Target, a bacterial Smr/MutS family protein: MVPEPIELEINGTLDLHMFHPKEVKSVVLEYIEAALEKDVFDLRIVHGKGVGNLRRTVHSVLKSHPAVVSFKLGGAGGGSWGATLVRISPPDSSRSD

Starting design, an 83-residue minibinder: NEEEEEENKKLSKRQKEDLEYFKKKLFEETKLSKNTLNKFGKLMEKHLKSKKFYFYLHQAQKLAEKGVSDENFLVTFEYILKQ

Folding the sequences together gives this model.
Amino acid sequence: MVPEPIELEINGTLDLHMFHPKEVKSVVLEYIEAALEKDVFDLRIVHGKGVGNLRRTVHSVLKSHPAVVSFKLGGAGGGSWGATLVRISPPDSSRSD
Amino acid sequence: NEEEEEENKKLSKRQKEDLEYFKKKLFEETKLSKNTLNKFGKLMEKHLKSKKFYFYLHQAQKLAEKGVSDENFLVTFEYILKQ
């Protein structure tokens, strides 16, 4: 008896803890593309708080990404400085320099 | 083109290293068997050049965190790769 596939939706949360730190840029870029495809515009990127956390790398990627409208550290009442909240939107296809 | 092929080799080697790192994390943090993770790895090796390579790894992470059986993990992940 073969089980049915489980439905797995994009919910906007990207947890980076199983990825090698060197690949964070690629992981974030691919997730943003997938989220845009599914019309998910509010993301939560979990990068950690401690020494060697990925926050600065994540923020560097987000600062330069054309689909990112804004981002801020999480922690609205939750102590979630280990995550960054991101608003994305489809970029203008005719973007000038 | 020898330059383009050399860059593809470097990318594939890096992604294989990332895949092994990821499989180790899954084994440490979930109850998936080594046999299941080896089969997962072979599936991902067919997608080393995919523009969704790391997205698929993240989907596997989310699926494994749901605590599914070895069989259900592989069946569902194969379905994910076809989407």

The site combined the target's extended N-terminal segment (Val2 to Ile10), a short strand and loop (Thr13 to His20), and a helix (Lys22 to Ala34). Binder helix 4 lay along the N-terminal segment, helix 1 faced target Met18, Phe19 and Glu23, and helix 3 spanned all three regions. The structures and binding effects described here were computed estimates that only experiments could confirm.

All substitutions were in the binder. Each variant was built from and compared with the reference, the best design up to that point.

## Variant 1: His58Tyr and Thr76Ser

His58, in helix 3, contacted target Leu14 and Phe19 and hydrogen-bonded to the Asp15 backbone. Thr76, in helix 4, bonded to the backbone of target Ile6. The pair was predicted to be beneficial and became the reference. Ser76 preserved its bond, while Tyr58 kept the histidine's partners, reached target Tyr31 and added a bond to the Thr13 backbone. The longer aromatic side chain plausibly fitted better, although the substitutions were not separated.

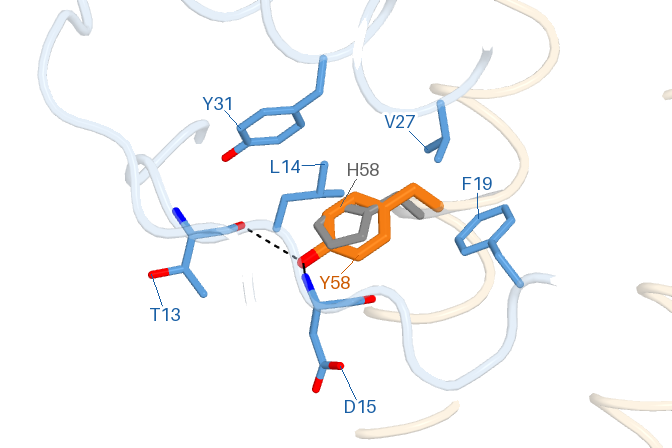
His58Tyr beside target Thr13, Leu14, Asp15, Phe19 and Tyr31, with the old side chain gray, the new one orange and target residues blue. In every panel, a dashed line is a polar contact in that particular model; the text follows the consensus of the predictions, so the two can differ.

## Variant 2: Phe22Tyr and Asn72Asp

Phe22, in helix 1, rested against target Met18 and Phe19, and Asn72, in helix 4, against target Pro3. The modelled interface deteriorated. Tyr22 retained both neighbours, but Asp72 only grazed the proline. Either added polar group may have suited these nonpolar surfaces poorly.

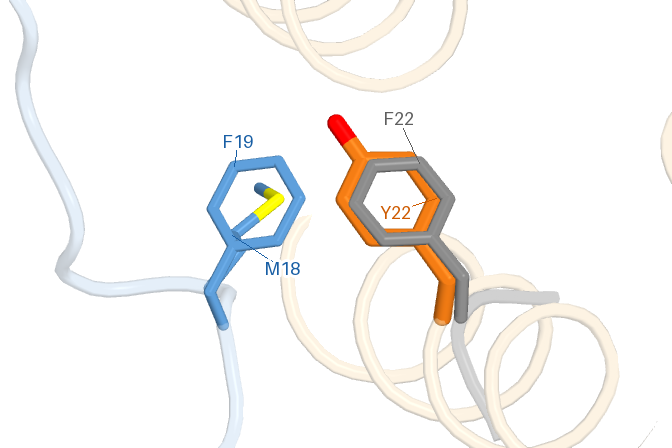
Phe22Tyr with target Met18 and Phe19.

## Variant 3: Glu17Lys

Glu17, in helix 1, had no persistent contact with the target. Reversing its charge was predicted to be neutral, and the reference stood. Lys17 also found no steady partner, which probably explained the indifference.

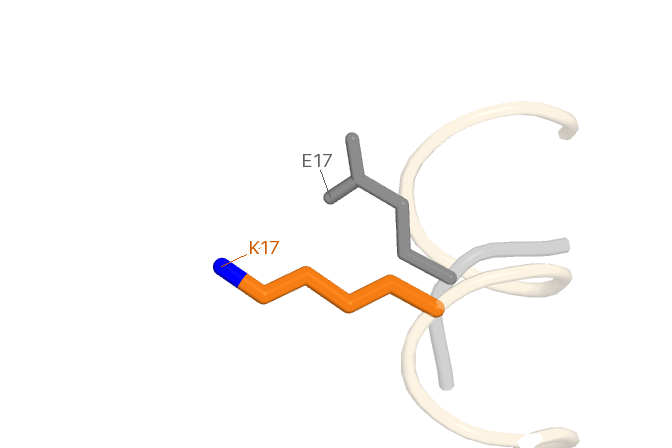
Glu17Lys, with no target residue near enough to draw.

## Variant 4: Leu26Val, Tyr58Met and Gln61Phe

Leu26 in helix 1 and Gln61 in helix 3 both touched target Met18. Gln61 also bonded to the target backbone at Asp15, and Tyr58 at Thr13 and Asp15. A large predicted loss followed. Val26 no longer reached the target, while Met58 and Phe61 made contacts without hydrogen bonds. Leaving the target's backbone unpaired was a likely cost, though the individual shares were unknown.

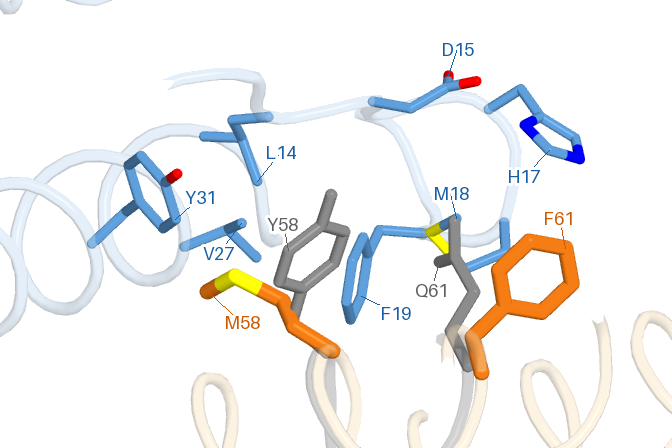
Tyr58Met and Gln61Phe among target Leu14, Asp15, His17, Met18, Phe19, Val27 and Tyr31.

## Variant 5: Lys51Tyr, Gln59Ile and Tyr79Met

Lys51, in a loop, brushed target Glu30, and Gln59, in helix 3, met target Leu8. Tyr79, in helix 4, lay against target Pro5 and Glu7 and hydrogen-bonded to the latter. The combination was predicted to be strongly deleterious. Tyr51 and Ile59 kept the old contacts, but Met79 held only Pro5, and binder Gln61 lost its bond to target Asp15. The missing polar interactions may have contributed.

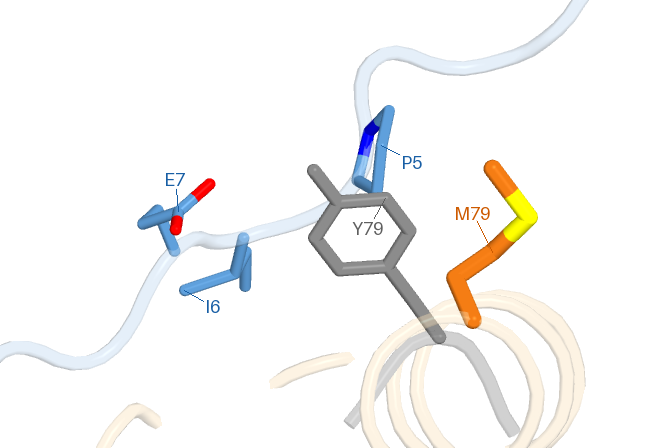
Tyr79Met with target Pro5, Ile6 and Glu7.

## Variant 6: Phe22Tyr and Val75Met

Phe22 adjoined target Met18 and Phe19, while Val75, in helix 4, sat against target Val2 and Pro5. The result was a predicted loss. Tyr22 this time touched only Phe19. Met75 shifted to target Pro3, which lost contact with binder Glu71 and Asn72, suggesting that the longer side chain disturbed the local fit. Neither substitution was isolated.

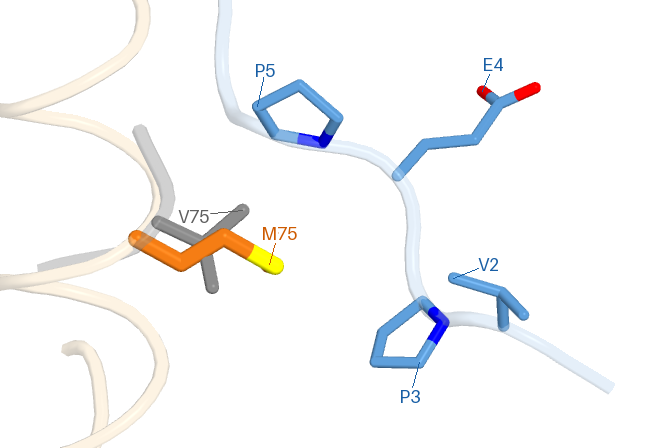
Val75Met with target Val2, Pro3, Glu4 and Pro5.

## Variant 7: Tyr58Met

Tyr58 combined backbone bonds to target Thr13 and Asp15 with contacts to Leu14, Phe19 and Tyr31. Replacing it alone was predicted to be deleterious. Met58 retained those hydrophobic neighbours and added target Val27, but formed neither bond. Nonpolar contact apparently could not replace a ring bearing a hydrogen-bonding group. The loss was smaller than in variant 4, implicating that variant's other substitutions too.

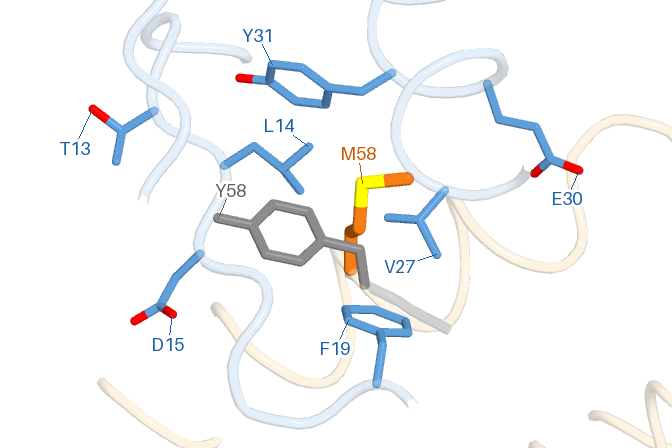
Tyr58Met among target Thr13, Leu14, Asp15, Phe19, Val27, Glu30 and Tyr31.

## Variant 8: Val68Ile

Val68, in the loop before helix 4, contacted target Ile6. The modelled interface was about as good after the substitution, so valine was kept. Ile68 met the same residue, and its extra carbon seemed to add little.

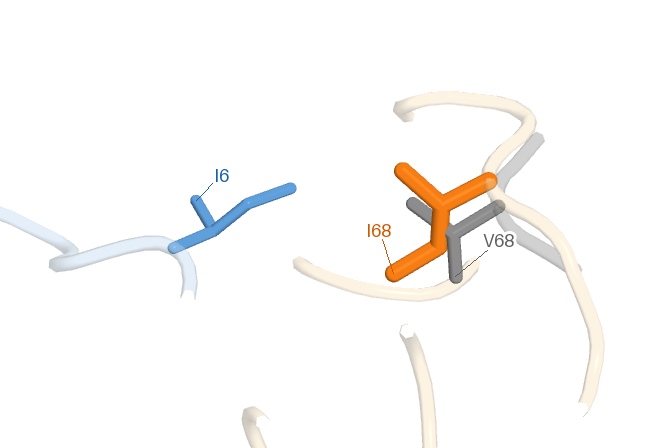
Val68Ile with target Ile6.

## Variant 9: Asp18Ser

Asp18, in helix 1, lay against target Glu23, placing like charges close together. Serine gave a predicted gain, and this variant became the reference. Ser18 hydrogen-bonded to Glu23, while binder Tyr21 and Tyr54 regained contact with target Phe19. Exchanging a repelling carboxylate for a small hydrogen-bond donor was the likely reason.

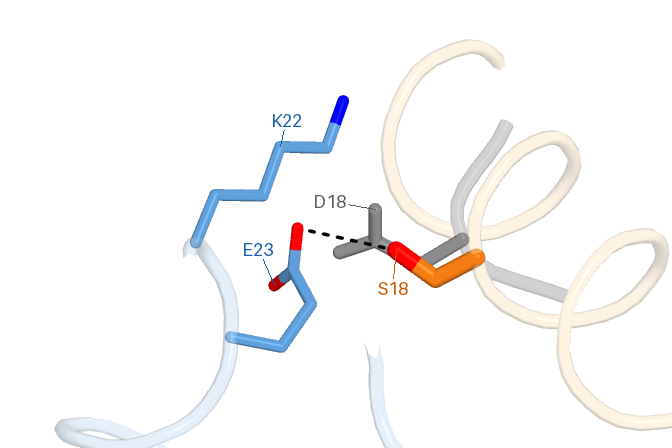
Asp18Ser with target Lys22 and Glu23.

## Variant 10: Phe22Val

The ring of Phe22 spanned target Met18 and Phe19. With valine in its place, the modelled interface deteriorated. Val22 reached only Phe19, which also lost its contact with binder Tyr54. Valine was probably too small to cover this hydrophobic patch.

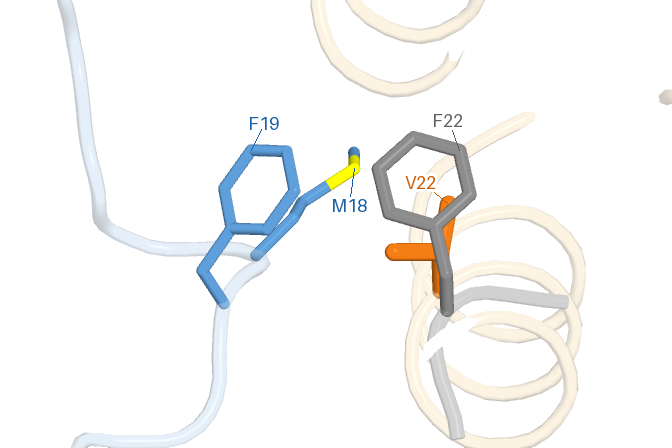
Phe22Val with target Met18 and Phe19.

## Variant 11: Glu2Asn, Arg14Lys and Phe55Leu

In helix 1, Glu2 had no steady partner, and Arg14 formed a salt bridge with target Glu23. Phe55, in helix 3, nestled against target Ile10, Tyr31 and Ala34, with a backbone hydrogen bond to Glu30. The set was predicted to be neutral and was not retained. Neither Asn2 nor Lys14 engaged the target, Leu55 kept only Ala34 and the backbone bond, and binder Lys52 lost its salt bridge to target Glu37. The contacts did not explain this tolerance.

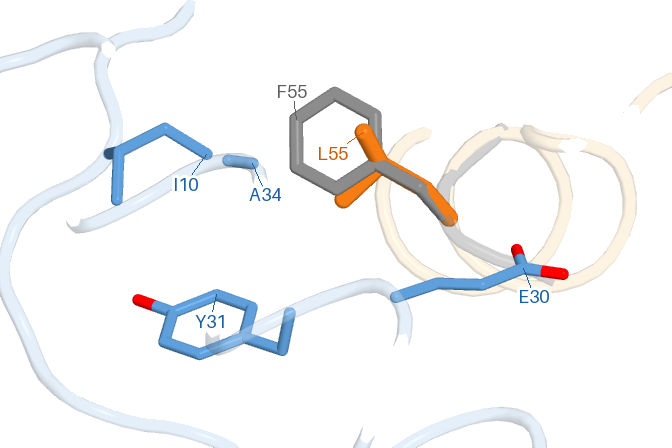
Phe55Leu with target Ile10, Glu30, Tyr31 and Ala34.

## Variant 12: Lys52Met, Lys62Val and Asn72His

Lys52, in the loop before helix 3, paired with target Glu37. Lys62, within that helix, skimmed target Leu8, Glu9 and Asn11, and Asn72 touched target Pro3. Together the substitutions were predicted to be beneficial, giving a new reference. Met52 traded the salt bridge for contact with target Glu30 and Ala34, and Val62 settled against Leu8. His72 kept Pro3, reached target Ile6 and bonded to the Glu4 backbone, while binder Glu65 gained a bond to target His17. A closer fit along the N-terminal segment was one plausible explanation.

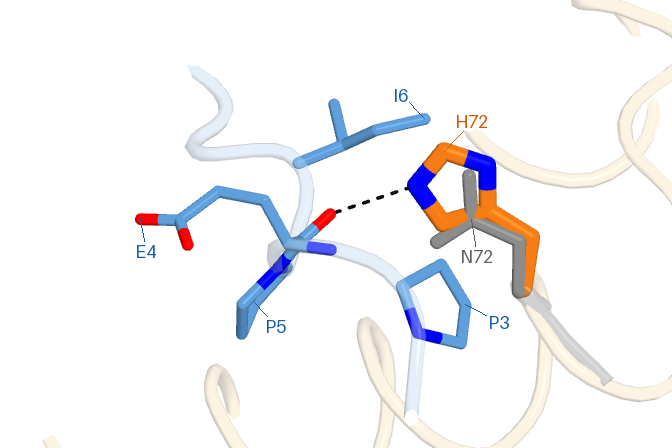
Asn72His with target Pro3, Glu4, Pro5 and Ile6.

## Variant 13: Met52Lys

Met52 lay against target Glu30 and Ala34. Restoring lysine produced no clear predicted change, and methionine stayed. Lys52 made only glancing contact with target Glu30 and Glu37. The preceding gain therefore probably owed more to Val62, His72 or both.

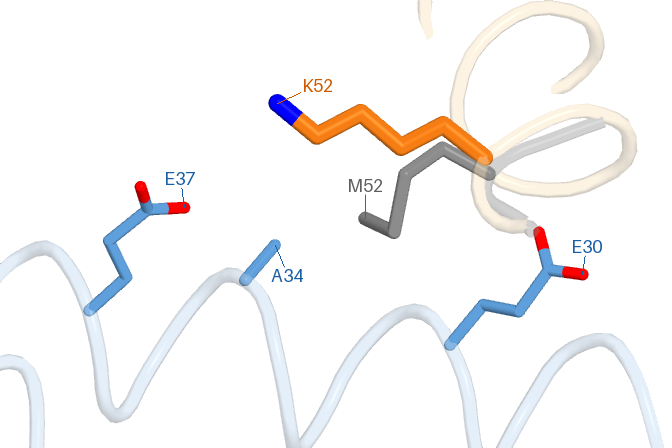
Met52Lys with target Glu30, Ala34 and Glu37.

## Variant 14: Lys51Asn, Phe55Gly and Ile80Tyr

Lys51 lightly touched target Glu30, Phe55 covered target Ile10, Tyr31 and Ala34, and Ile80, in helix 4, met target Leu8. This variant brought a predicted loss. Asn51 and Tyr80 kept the old contacts, but Gly55 retained only the backbone bond to Glu30, and binder Val62 parted from Leu8. Glycine may have left the hydrophobic patch uncovered and weakened the helix, although it was not tested alone.

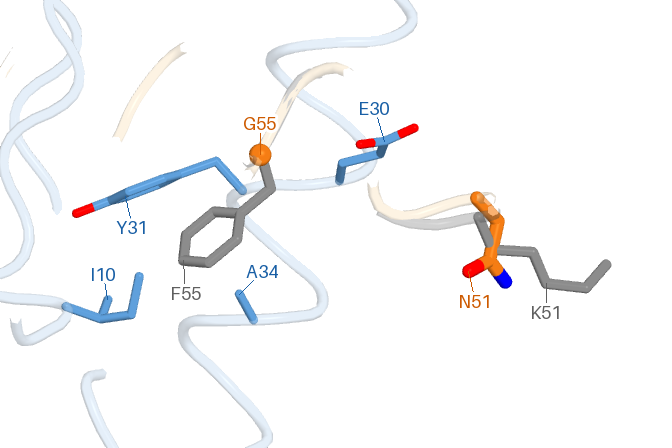
Phe55Gly and Lys51Asn with target Ile10, Glu30, Tyr31 and Ala34.

## Variant 15: Ser76Ala

Ser76 sat against target Ile6 and hydrogen-bonded to its backbone. Removing the hydroxyl was predicted to be strongly deleterious. Ala76 still touched Ile6 but made no bond, and binder Lys66, Glu71 and Val75 lost contact with target Ile6, Pro3 and Pro5, respectively. The hydroxyl, present in the original threonine too, appeared to anchor this stretch of the target.

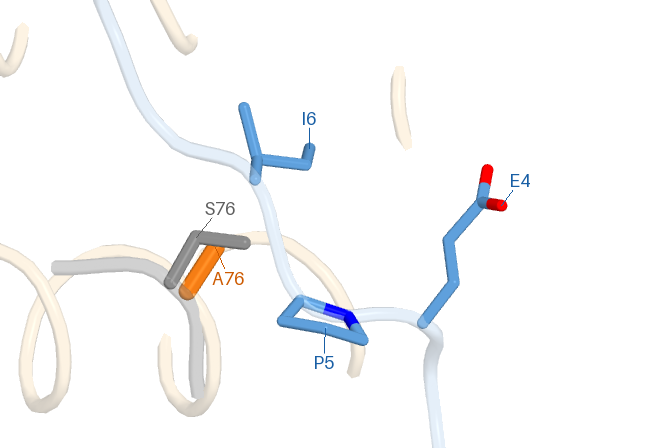
Ser76Ala with target Glu4, Pro5 and Ile6.

## Variant 16: Tyr56Lys, Val68Ile and His72Glu

Tyr56, in helix 3, had no lasting target contact, and Val68 now only grazed target Ile6. His72 touched target Pro3 and Ile6 and bonded to the Glu4 backbone. The predicted effect was neutral, leaving the reference in place. Lys56 remained unengaged, Ile68 met Ile6 more fully, and Glu72 kept only Pro3. Either the histidine's additional interactions mattered little or the other changes offset their loss.

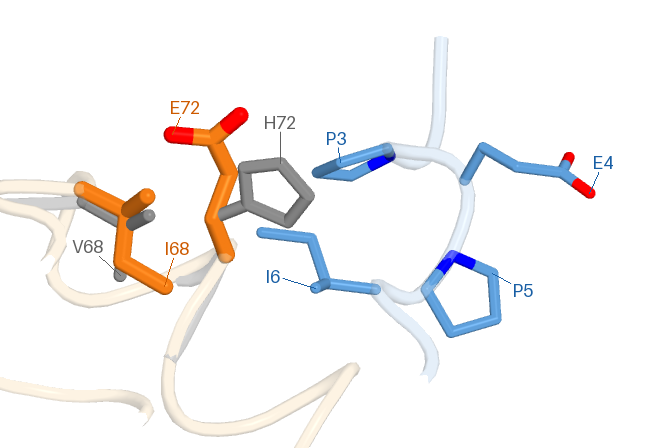
His72Glu and Val68Ile with target Pro3, Glu4, Pro5 and Ile6.

## Variant 17: Val62Ile and Ser76Tyr

Val62 rested on target Leu8, and Ser76 bonded to the backbone of target Ile6. The modelled interface deteriorated sharply. Ile62 made only marginal contact, while Tyr76 touched target Val2 and Ile6 without the bond. Binder His72 also lost its bond to target Glu4. Tyrosine probably held its hydroxyl too far out to replace serine's, consistent with the alanine result, though Ile62 may have contributed.

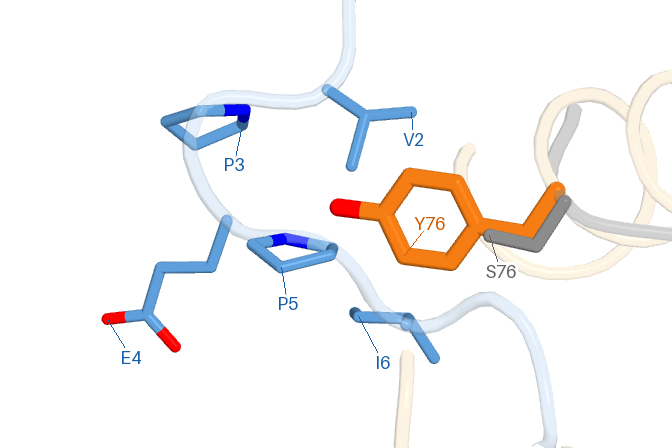
Ser76Tyr with target Val2 through Ile6.

## Variant 18: Phe55Gln, Glu65Asn and Glu71Ile

Phe55 contacted target Ile10, Tyr31 and Ala34. Glu65, in helix 3, lay near the like charge of target Asp15 but bonded to His17 and touched Met18. Glu71, in helix 4, met target Pro3. The outcome was a large predicted loss. Ile71 kept its contact, but Gln55 lost Ile10, Asn65 lost the His17 bond, and binder Phe53 lost its backbone bond to target Glu30. Because Leu55 had also given up Ile10 without a net penalty, glutamine's polarity or the missing bonds seemed likelier causes.

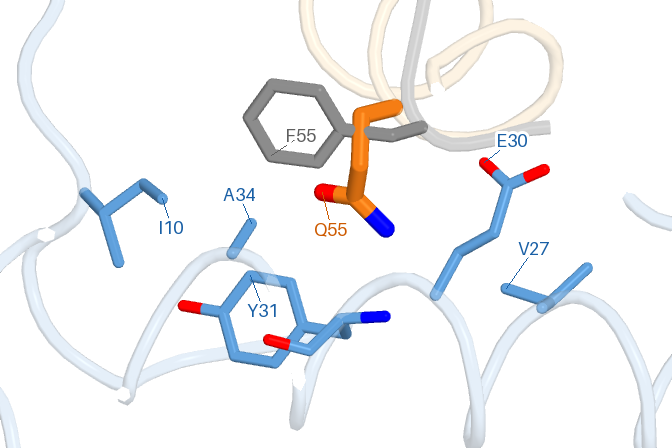
Phe55Gln with target Ile10, Val27, Glu30, Tyr31 and Ala34.

## The resulting design

The best design overall was variant 12, carrying Asp18Ser, Lys52Met, His58Tyr, Lys62Val, Asn72His and Thr76Ser. It showed a large predicted gain over the start, and its interface was modelled with confidence.

Final sequence: NEEEEEENKKLSKRQKESLEYFKKKLFEETKLSKNTLNKFGKLMEKHLKSKMFYFYLYQAQVLAEKGVSDEHFLVSFEYILKQ

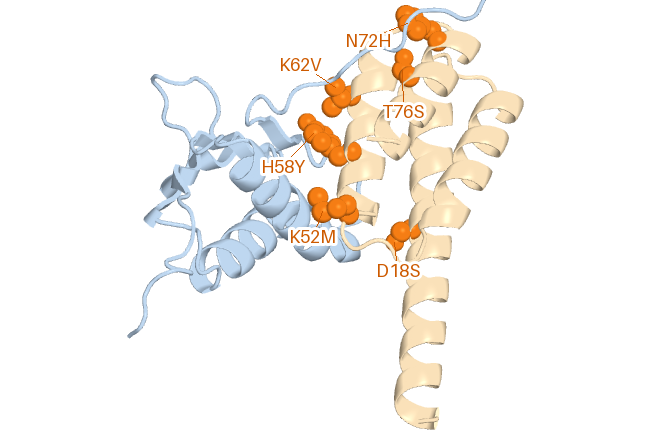
The final complex, with the target pale blue, the binder pale orange and side chains differing from the start as orange spheres.

The predictions favored a binder that paired with the target's exposed backbone while covering the adjacent hydrophobic patches. The clearest preferences were a small hydroxyl side chain at binder position 76 for the target Ile6 backbone, tyrosine at 58 for the Thr13 and Asp15 backbone, phenylalanine at 22 over Met18 and Phe19, and an uncharged donor such as serine at 18 beside Glu23.

Combined substitutions gave weaker support for a sizeable hydrophobic residue at binder position 55, valine at 62 against target Leu8, and the hydrogen bonds of binder Gln61, Glu65 and Tyr79 to target Asp15, His17 and Glu7, respectively. Binder positions 17, 52 and 68 tolerated the alternatives tried. The predictions argued against placing an acid at binder position 18, shrinking the side chain at 22, or giving up hydrogen bonds to the target backbone for nonpolar contact alone.